Mutational analysis of a minibinder against a YkuD domain-containing protein

The target is a YkuD domain-containing protein from Pseudomonadota.

Target sequence: MGACAAASTSDAATASPEARLVTHWILDSHDNQGKPFAVVDKKGGQVHIHAADGHLIGSSPALLGLAPGDTAIADIAHRTPASLRPFERTTPAGRFESQPGRNLHGEDIVWLDYAASLAIHRLRPAPAAERRAQRLASASPADNRISLGCVVVPVAFYEQVVAPMLGHARAVVYVLPEDQPVRGFFEAQGL

Starting binder sequence: MTSRERLERVLDIGRRSRDDPAAIEEMLEILLAWRAAGHKDFPGLSDEDFDDALARVRQTYIF

A model of the two together, with the target as the first chain:
Amino acid sequence: MGACAAASTSDAATASPEARLVTHWILDSHDNQGKPFAVVDKKGGQVHIHAADGHLIGSSPALLGLAPGDTAIADIAHRTPASLRPFERTTPAGRFESQPGRNLHGEDIVWLDYAASLAIHRLRPAPAAERRAQRLASASPADNRISLGCVVVPVAFYEQVVAPMLGHARAVVYVLPEDQPVRGFFEAQGL
Amino acid sequence: MTSRERLERVLDIGRRSRDDPAAIEEMLEILLAWRAAGHKDFPGLSDEDFDDALARVRQTYIF
């Protein structure tokens, strides 16, 4: 596969070894089933959006769940946001068949797990004390941990990359584990 | 009033409560309580209808 002339050349867009490993596995196995896909690198605080053929379309910092961890609590579907304790606010690892949709206010979002209300969405106005815009601009991935579990990206990145690539049809989102090895993790998801 | 109309009234409150996290929490508590009460109190609504409403309300949180 030849290099695409439209590929990003940004210094900030370099994918981690783990993200590259998973991307290679996705393409070799055809796991994305001919759909665009995203790779969410929790350790690096980054999201990478790929065309169906594996071309990188764009990369961005992302806000992630406050707590490290690869699983959601068992009763997440029965909880309110205010009831979630800090250690419960994880972005779960896994393979998600994403679905475009709208929230109650009509904002378009990309659902990762409908029942758990896990999604990719734009940075929204938030309490000033949370400093979300500054966290997104930070070079330290630890600063990106603030959300209830959703993957939150800058507005421009959402509109220029996420919406065109994931906002019109089902796609695949791979959230990398952070408390276990990535090698073999997605292969264990089975048929 | 039908069960769907009752659900839509709660959602309409949420549509108007953009910058009020406490109102969103109260709505979610109401919807969770209705889901737990089961379908006999809300004929014509499925678990999916409640899950959809909950998901859409939750995704307005964190402004």

All structures and binding changes described here are computed predictions, not laboratory measurements.

The first mutant carries Arg18Ala, at a binder loop residue that rests against target His105. Per the model, the mutation probably leaves recognition of the target intact. Alanine still reaches the histidine, suggesting that the long charged side chain is dispensable here. The starting design remains the template, the best design so far, on which each mutant is built.

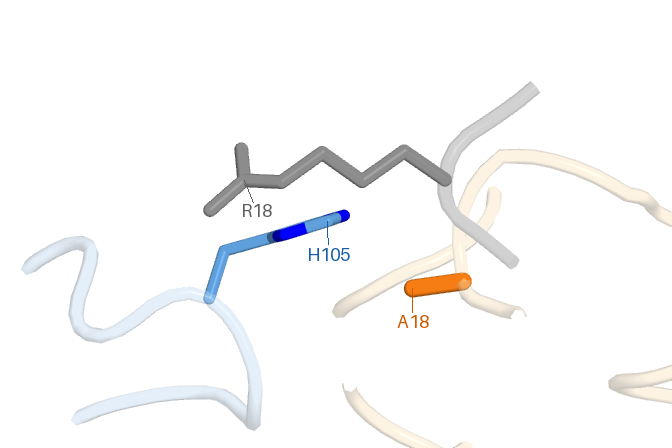
Arg18Ala beside target His105, with the old side chain in gray, the new one in orange and the target in blue. In every panel, a dashed line is a polar contact in that particular model; only those that persist from model to model count as bonds in the text.

Phe63Ser replaces the binder's C-terminal residue, which contacts target Pro125. Introduced into the binder, it improves predicted affinity. Ser63 forms a backbone-to-backbone hydrogen bond with target Leu148, which binder Ile62 no longer touches, and binder Gln59 gains hydrogen bonds to target Ser117 and Arg124. A small, uncharged residue may let the terminal backbone settle closer. This mutant becomes the template.

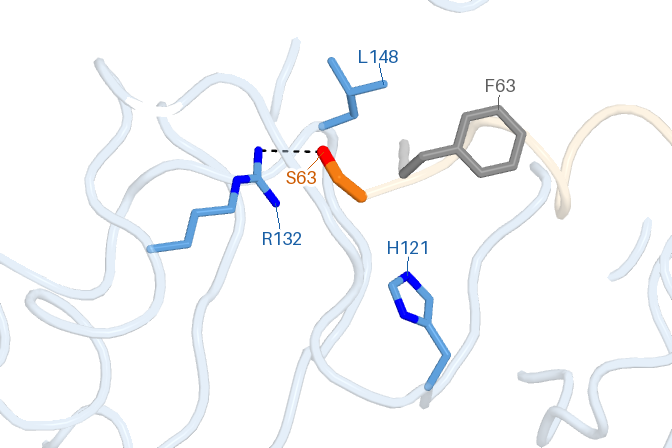
Phe63Ser near target His121, Arg132 and Leu148, with the old binder laid onto the new pose.

Ala55Pro alters a helix 3 residue lying against target Trp111 and Tyr114. It counts as a gain for predicted binding and is carried forward. Proline keeps both aromatic partners and adds target Ser117, while binder Arg35, Arg56 and Arg58 pick up target His78, Tyr114 and Pro81, respectively. Binder Gln59 loses its new bond to target Ser117. Proline often strains a helix, but here its compact ring plausibly fills the aromatic patch better than a methyl group.

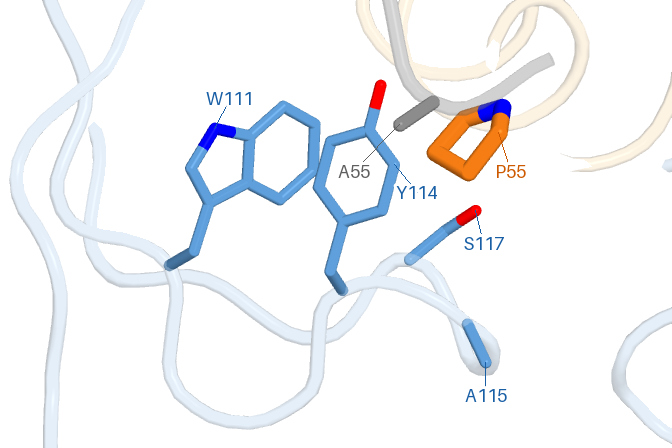
Ala55Pro with target Trp111, Tyr114 and Ser117.

The next mutant combines Arg15Lys, Asp19Glu and Leu32Gln. Arg15 touches target Leu104, Asp19 has no stable partner, and Leu32 meets target His78. Per the model, the combination probably impairs recognition severely, and it is dropped. No reliable binding mode emerges. A polar glutamine may weaken the packing supplied by Leu32, but no mutation is isolated.

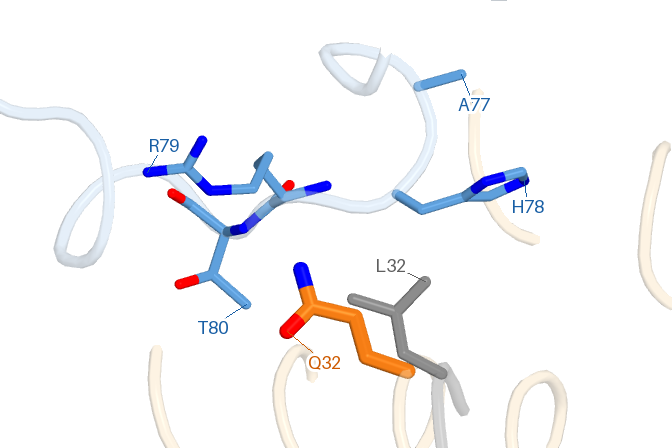
Leu32Gln, laid onto the template's pose, near target His78 and Arg79.

Arg15Gln, Glu25Arg and Ile62Leu follow. Arg15 contacts target Leu104 and Ile62 contacts target Ala126, while Glu25, in helix 2, hydrogen-bonds to target Thr80 and the Ala82 backbone. Together the mutations greatly compromise predicted affinity, and the template stands. The binder cannot be placed with confidence. The charge reversal is a plausible cause, since arginine cannot accept hydrogen bonds as a carboxylate does, though the other changes may contribute.

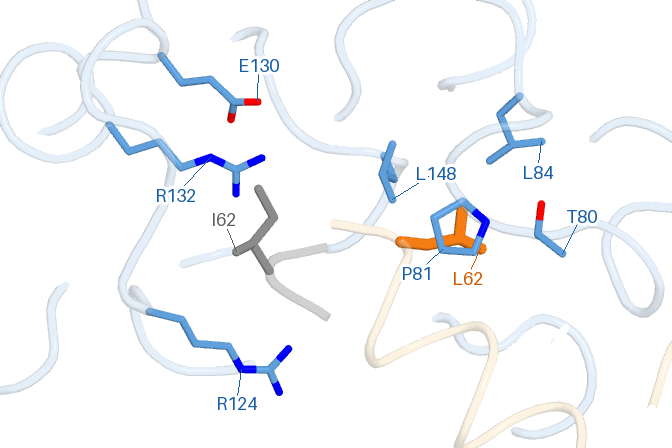
Ile62Leu, laid onto the template's pose, near target Pro81, Arg124, Arg132 and Leu148.

Arg9Ala shortens a helix 1 residue with no persistent target contact. It rates as neutral for predicted binding and is not retained. Alanine also stays clear of the target, consistent with a position outside the interface.

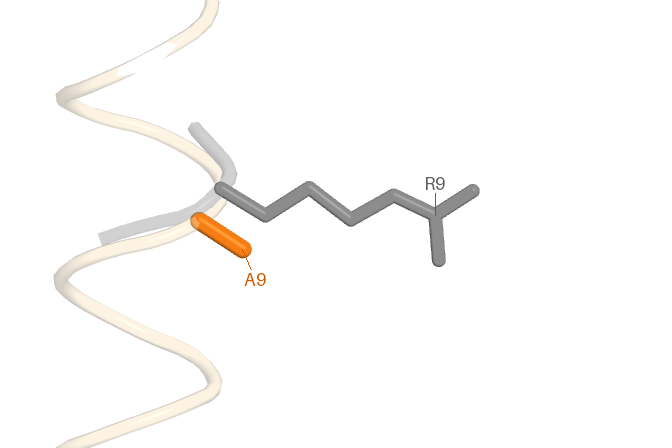
Arg9Ala, with no target residue close enough to draw.

Glu25Gln and Pro55Lys change the residues facing target Thr80 and Ala82, and target Trp111, Tyr114 and Ser117, respectively. The model indicates that the pair probably impairs recognition sharply, and neither is kept. The complex is too uncertain to assign contacts. Lysine may fit the aromatic patch poorly, or removing the charge at position 25 may weaken its hydrogen bonds.

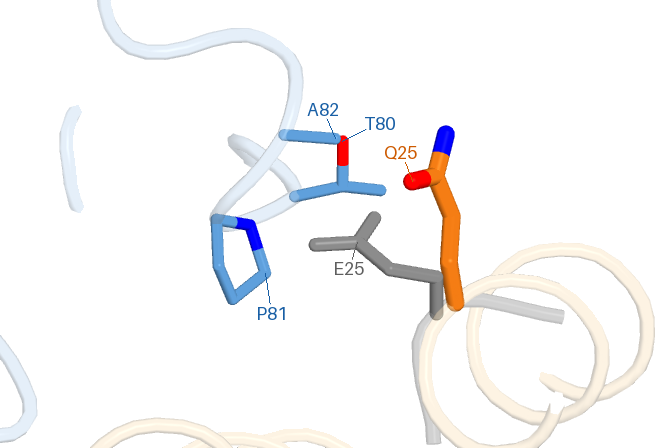
Glu25Gln with target Thr80, Pro81 and Ala82.

Ile62Pro modifies the binder's tail where it touches target Ala126. With this mutation, predicted affinity is conserved, and the template is unchanged. Proline holds that contact and adds a backbone hydrogen bond to target Arg132, although the extra bond brings no evident benefit.

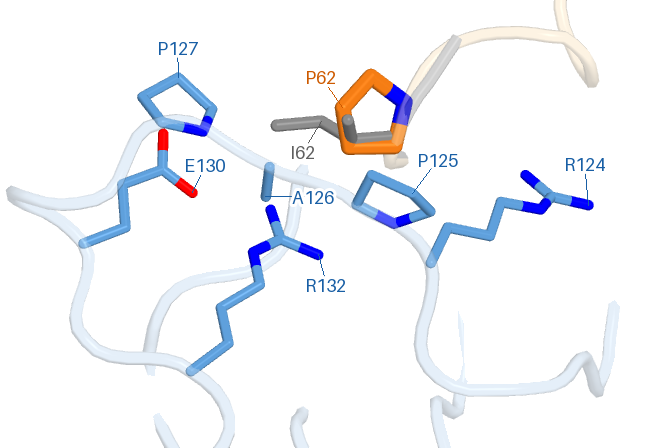
Ile62Pro with target Pro125, Ala126, Pro127 and Arg132.

Gly14Ala and Glu29Ala are then combined with Ile62Pro. The Gly14 backbone hydrogen-bonds to target His105, Glu29 grazes target Thr80, and Ile62 meets target Ala126. The set is a gain for modelled binding and becomes the template. Pro62 again bonds to target Arg132, binder Arg15 takes over the backbone bond to target His105, and both alanines make only marginal contact. Because Ile62Pro alone is neutral, the gain seems to need one or both alanines, perhaps through helix stabilization.

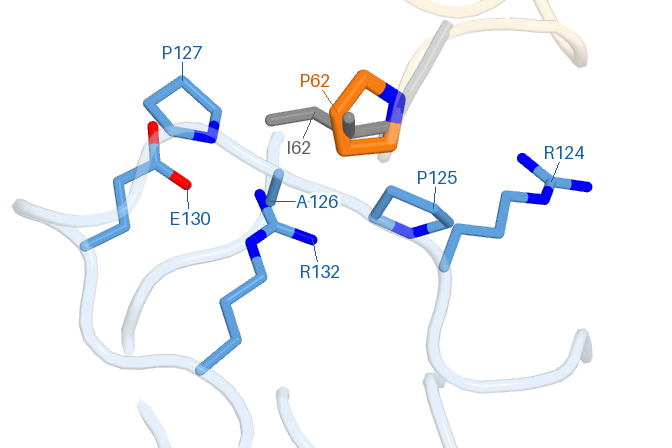
Ile62Pro in the triple mutant, with target Arg124, Ala126 and Arg132.

Ser63Asp replaces a serine that now nestles against target His121 and Cys150 and bonds to the target Leu148 backbone. Per the model, it probably impairs recognition greatly, so serine stays. Aspartate nevertheless forms a salt bridge with target Arg132 and hydrogen bonds along target Ser147 to Cys150, while binder Leu32 and Arg35 lose target Arg79 and His78, respectively. These contacts do not readily explain so large a loss; burying extra charge may cost more than the new bonds repay.

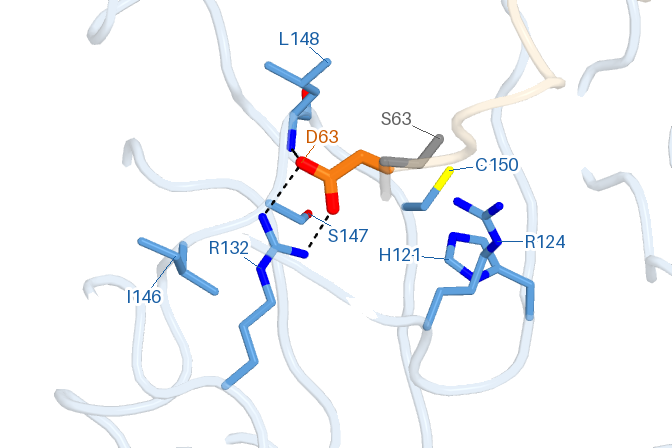
Ser63Asp with target His121, Arg132, Ser147, Leu148 and Cys150.

Asp19Asn, Arg58Met and Thr60Ser are introduced together. Asp19 skims target Pro125, Arg58 hydrogen-bonds to the backbone of target Ala77 and Arg79, and Thr60 lies against target Leu104 and His105. Predicted affinity is severely compromised, and the mutations are discarded. No dependable complex results. Methionine cannot donate arginine's side-chain hydrogen bonds, a likely cause that is not tested separately.

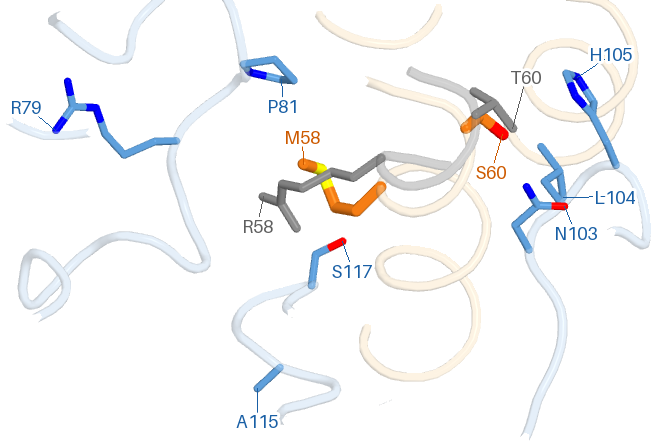
Arg58Met and Thr60Ser, laid onto the template's pose, near target Arg79, Leu104, His105 and Ser117.

Another mutant carries Arg35Gln, Arg56Trp and Gln59His. Arg35 touches target His78, and Arg56 lies along target Asn103, Leu104 and Tyr114. Gln59 sits against target Ile109 and Trp111 and hydrogen-bonds to target Asn103, Ser117 and Arg124. The set is a heavy loss for predicted binding and is not adopted. The binder's placement becomes uncertain. Rigid rings at positions 56 and 59 may be unable to follow the paths of the flexible originals.

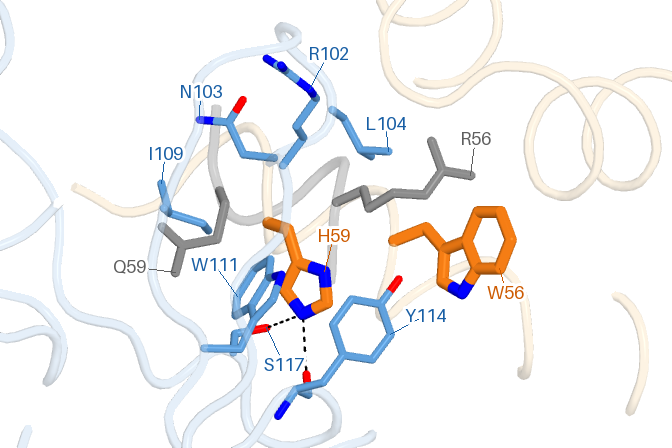
Gln59His and Arg56Trp with target Asn103, Ile109, Trp111 and Tyr114.

Leu32Thr, Asp51Gln and Arg56Glu come next. Leu32 contacts target His78 and Arg79, Asp51 brushes target Tyr114, and Arg56 spans target Asn103, Leu104 and Tyr114. According to the model, recognition is probably much impaired, and the template is retained. No convincing arrangement is found. Charge reversal at position 56 or a short, branched residue in helix 2 could be responsible.

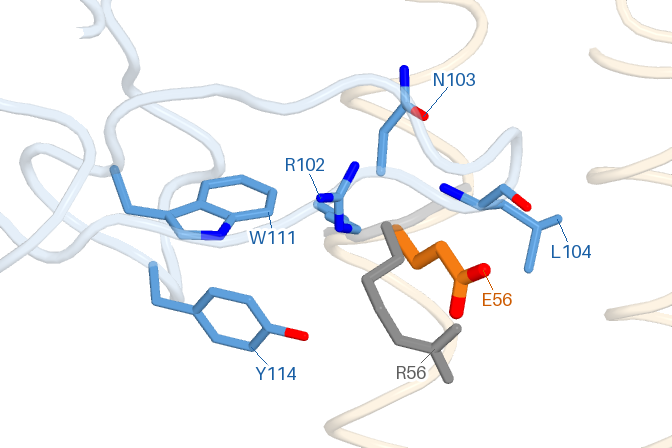
Arg56Glu, laid onto the template's pose, near target Asn103, Leu104 and Tyr114.

Ala14Phe, Arg18Lys and Leu28Tyr are tested jointly. Ala14 lies at the fringe of target Leu104 and His105, Arg18 touches the same histidine, and Leu28 rests on target Pro81. Computed affinity falls steeply, and none is carried forward. The new contacts cannot be trusted, but either aromatic ring might crowd the interface or the binder's own helices.

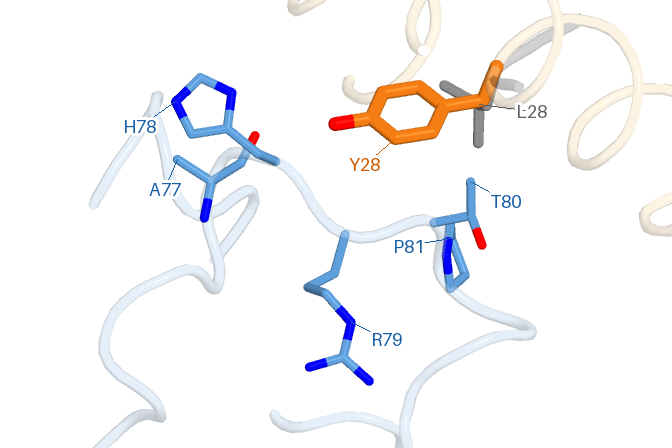
Leu28Tyr with target His78, Thr80 and Pro81.

Ser17Asn and Thr60Leu pair a position lacking steady target contact with one facing target Leu104 and His105. The pair ranks as a gain for predicted binding and becomes the template. Leu60 keeps both partners, Asn17 gains none, and binder Arg15 exchanges its bond to target His105 for one to the target Leu104 backbone. Better hydrophobic packing between the leucines is a reasonable explanation, although an indirect effect of Asn17 cannot be excluded.

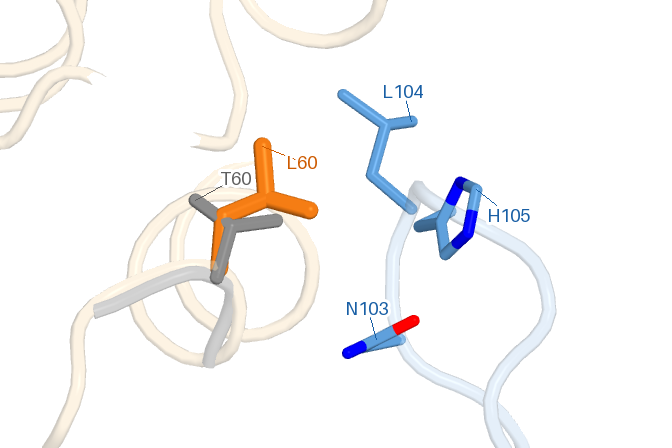
Thr60Leu with target Asn103, Leu104 and His105.

Gln59Arg replaces the glutamine that lies against target Ile109 and Trp111 and bonds to target Asn103, Ser117 and Arg124. Per the model, this single change probably impairs recognition profoundly, so glutamine is kept. No well-defined binding mode remains. The site appears to suit a neutral amide that both donates and accepts hydrogen bonds, whereas arginine is longer and would bring positive charge near target Arg124.

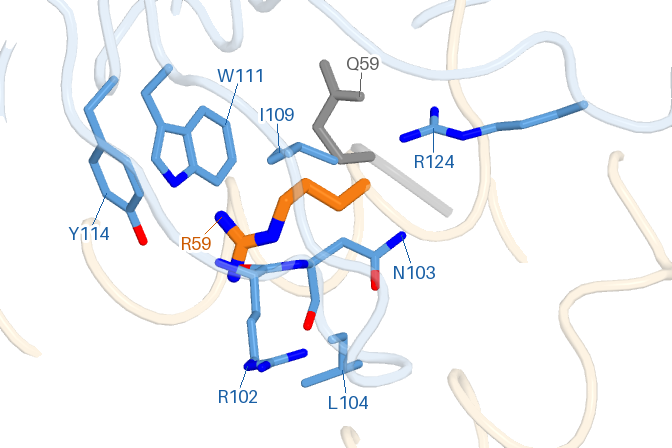
Gln59Arg, laid onto the template's pose, near target Ile109, Trp111 and Arg124.

Arg56Tyr changes the residue that runs along target Asn103, Leu104 and Tyr114 and shares a backbone hydrogen bond with that leucine. Introduced alone, it greatly compromises predicted affinity and is rejected. The binder is no longer docked reliably. Arginine's flexibility or charge seems to be needed, in keeping with the mutants containing tryptophan or glutamate here.

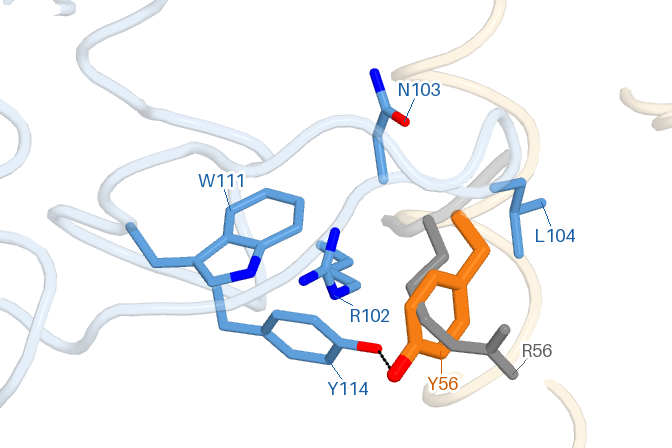
Arg56Tyr with target Asn103, Leu104, Trp111 and Tyr114.

Arg35Phe and Leu60Phe replace residues touching target His78, and target Leu104 and His105, respectively. The pair amounts to a large loss for expected binding, and the template stands. The modelled complex is unreliable. Phenylalanine may be too bulky at position 60, but the change at position 35 could equally be responsible.

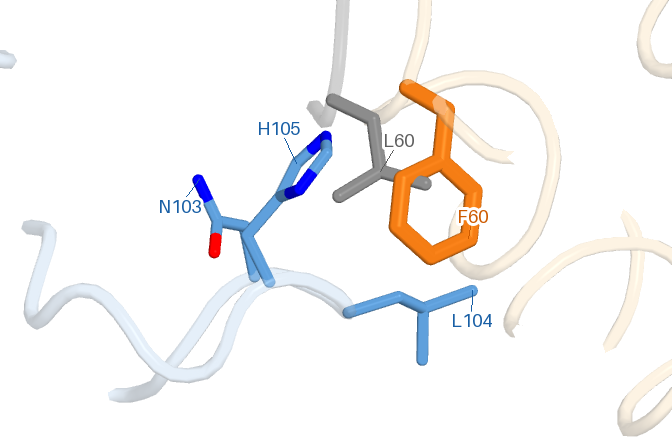
Leu60Phe with target Asn103, Leu104 and His105.

The best design overall carries Gly14Ala, Ser17Asn, Glu29Ala, Ala55Pro, Thr60Leu, Ile62Pro and Phe63Ser. It is predicted to bind far better than the starting design, with a confidently modelled interface.

Final binder sequence: MTSRERLERVLDIARRNRDDPAAIEEMLAILLAWRAAGHKDFPGLSDEDFDDALPRVRQLYPS

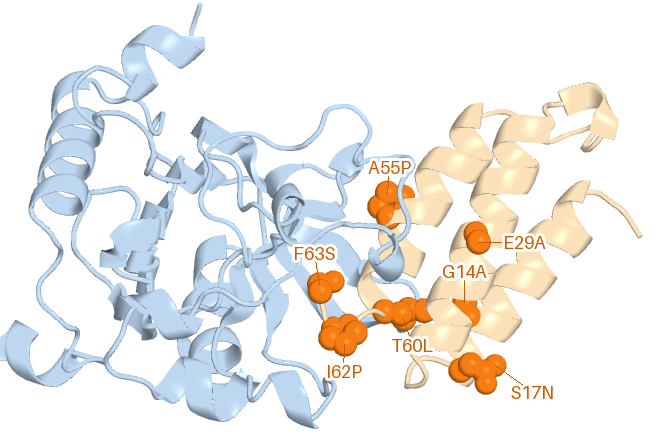
The final complex, with the target in pale blue, the binder in pale orange and side chains that differ from the start as orange spheres.

The predictions favor an interface centered on the binder's helix 3 and tail. They prefer a compact proline at position 55 against target Trp111 and Tyr114, arginine at 56 along target Asn103 and Leu104, glutamine at 59 bonding to target Ser117 and Arg124, and a small, neutral serine at 63 beside target Leu148. Combined mutants lend weaker support to an arginine at 58 that bonds to the target backbone, a medium-sized aliphatic residue at 60 and proline at 62. Similar evidence supports a hydrogen-bonding glutamate at 25 and leucines at 28 and 32, facing the target stretch from His78 to Ala82.

The clearest changes to avoid are tyrosine at binder position 56, arginine at 59 and aspartate at 63, each of which alone sharply lowers predicted affinity. Every mutant that adds an aromatic ring also fares poorly, whereas positions 9 and 18 tolerate alanine. Overall, the predictions appear to favor close fit and well-matched hydrogen bonds over added bulk or charge.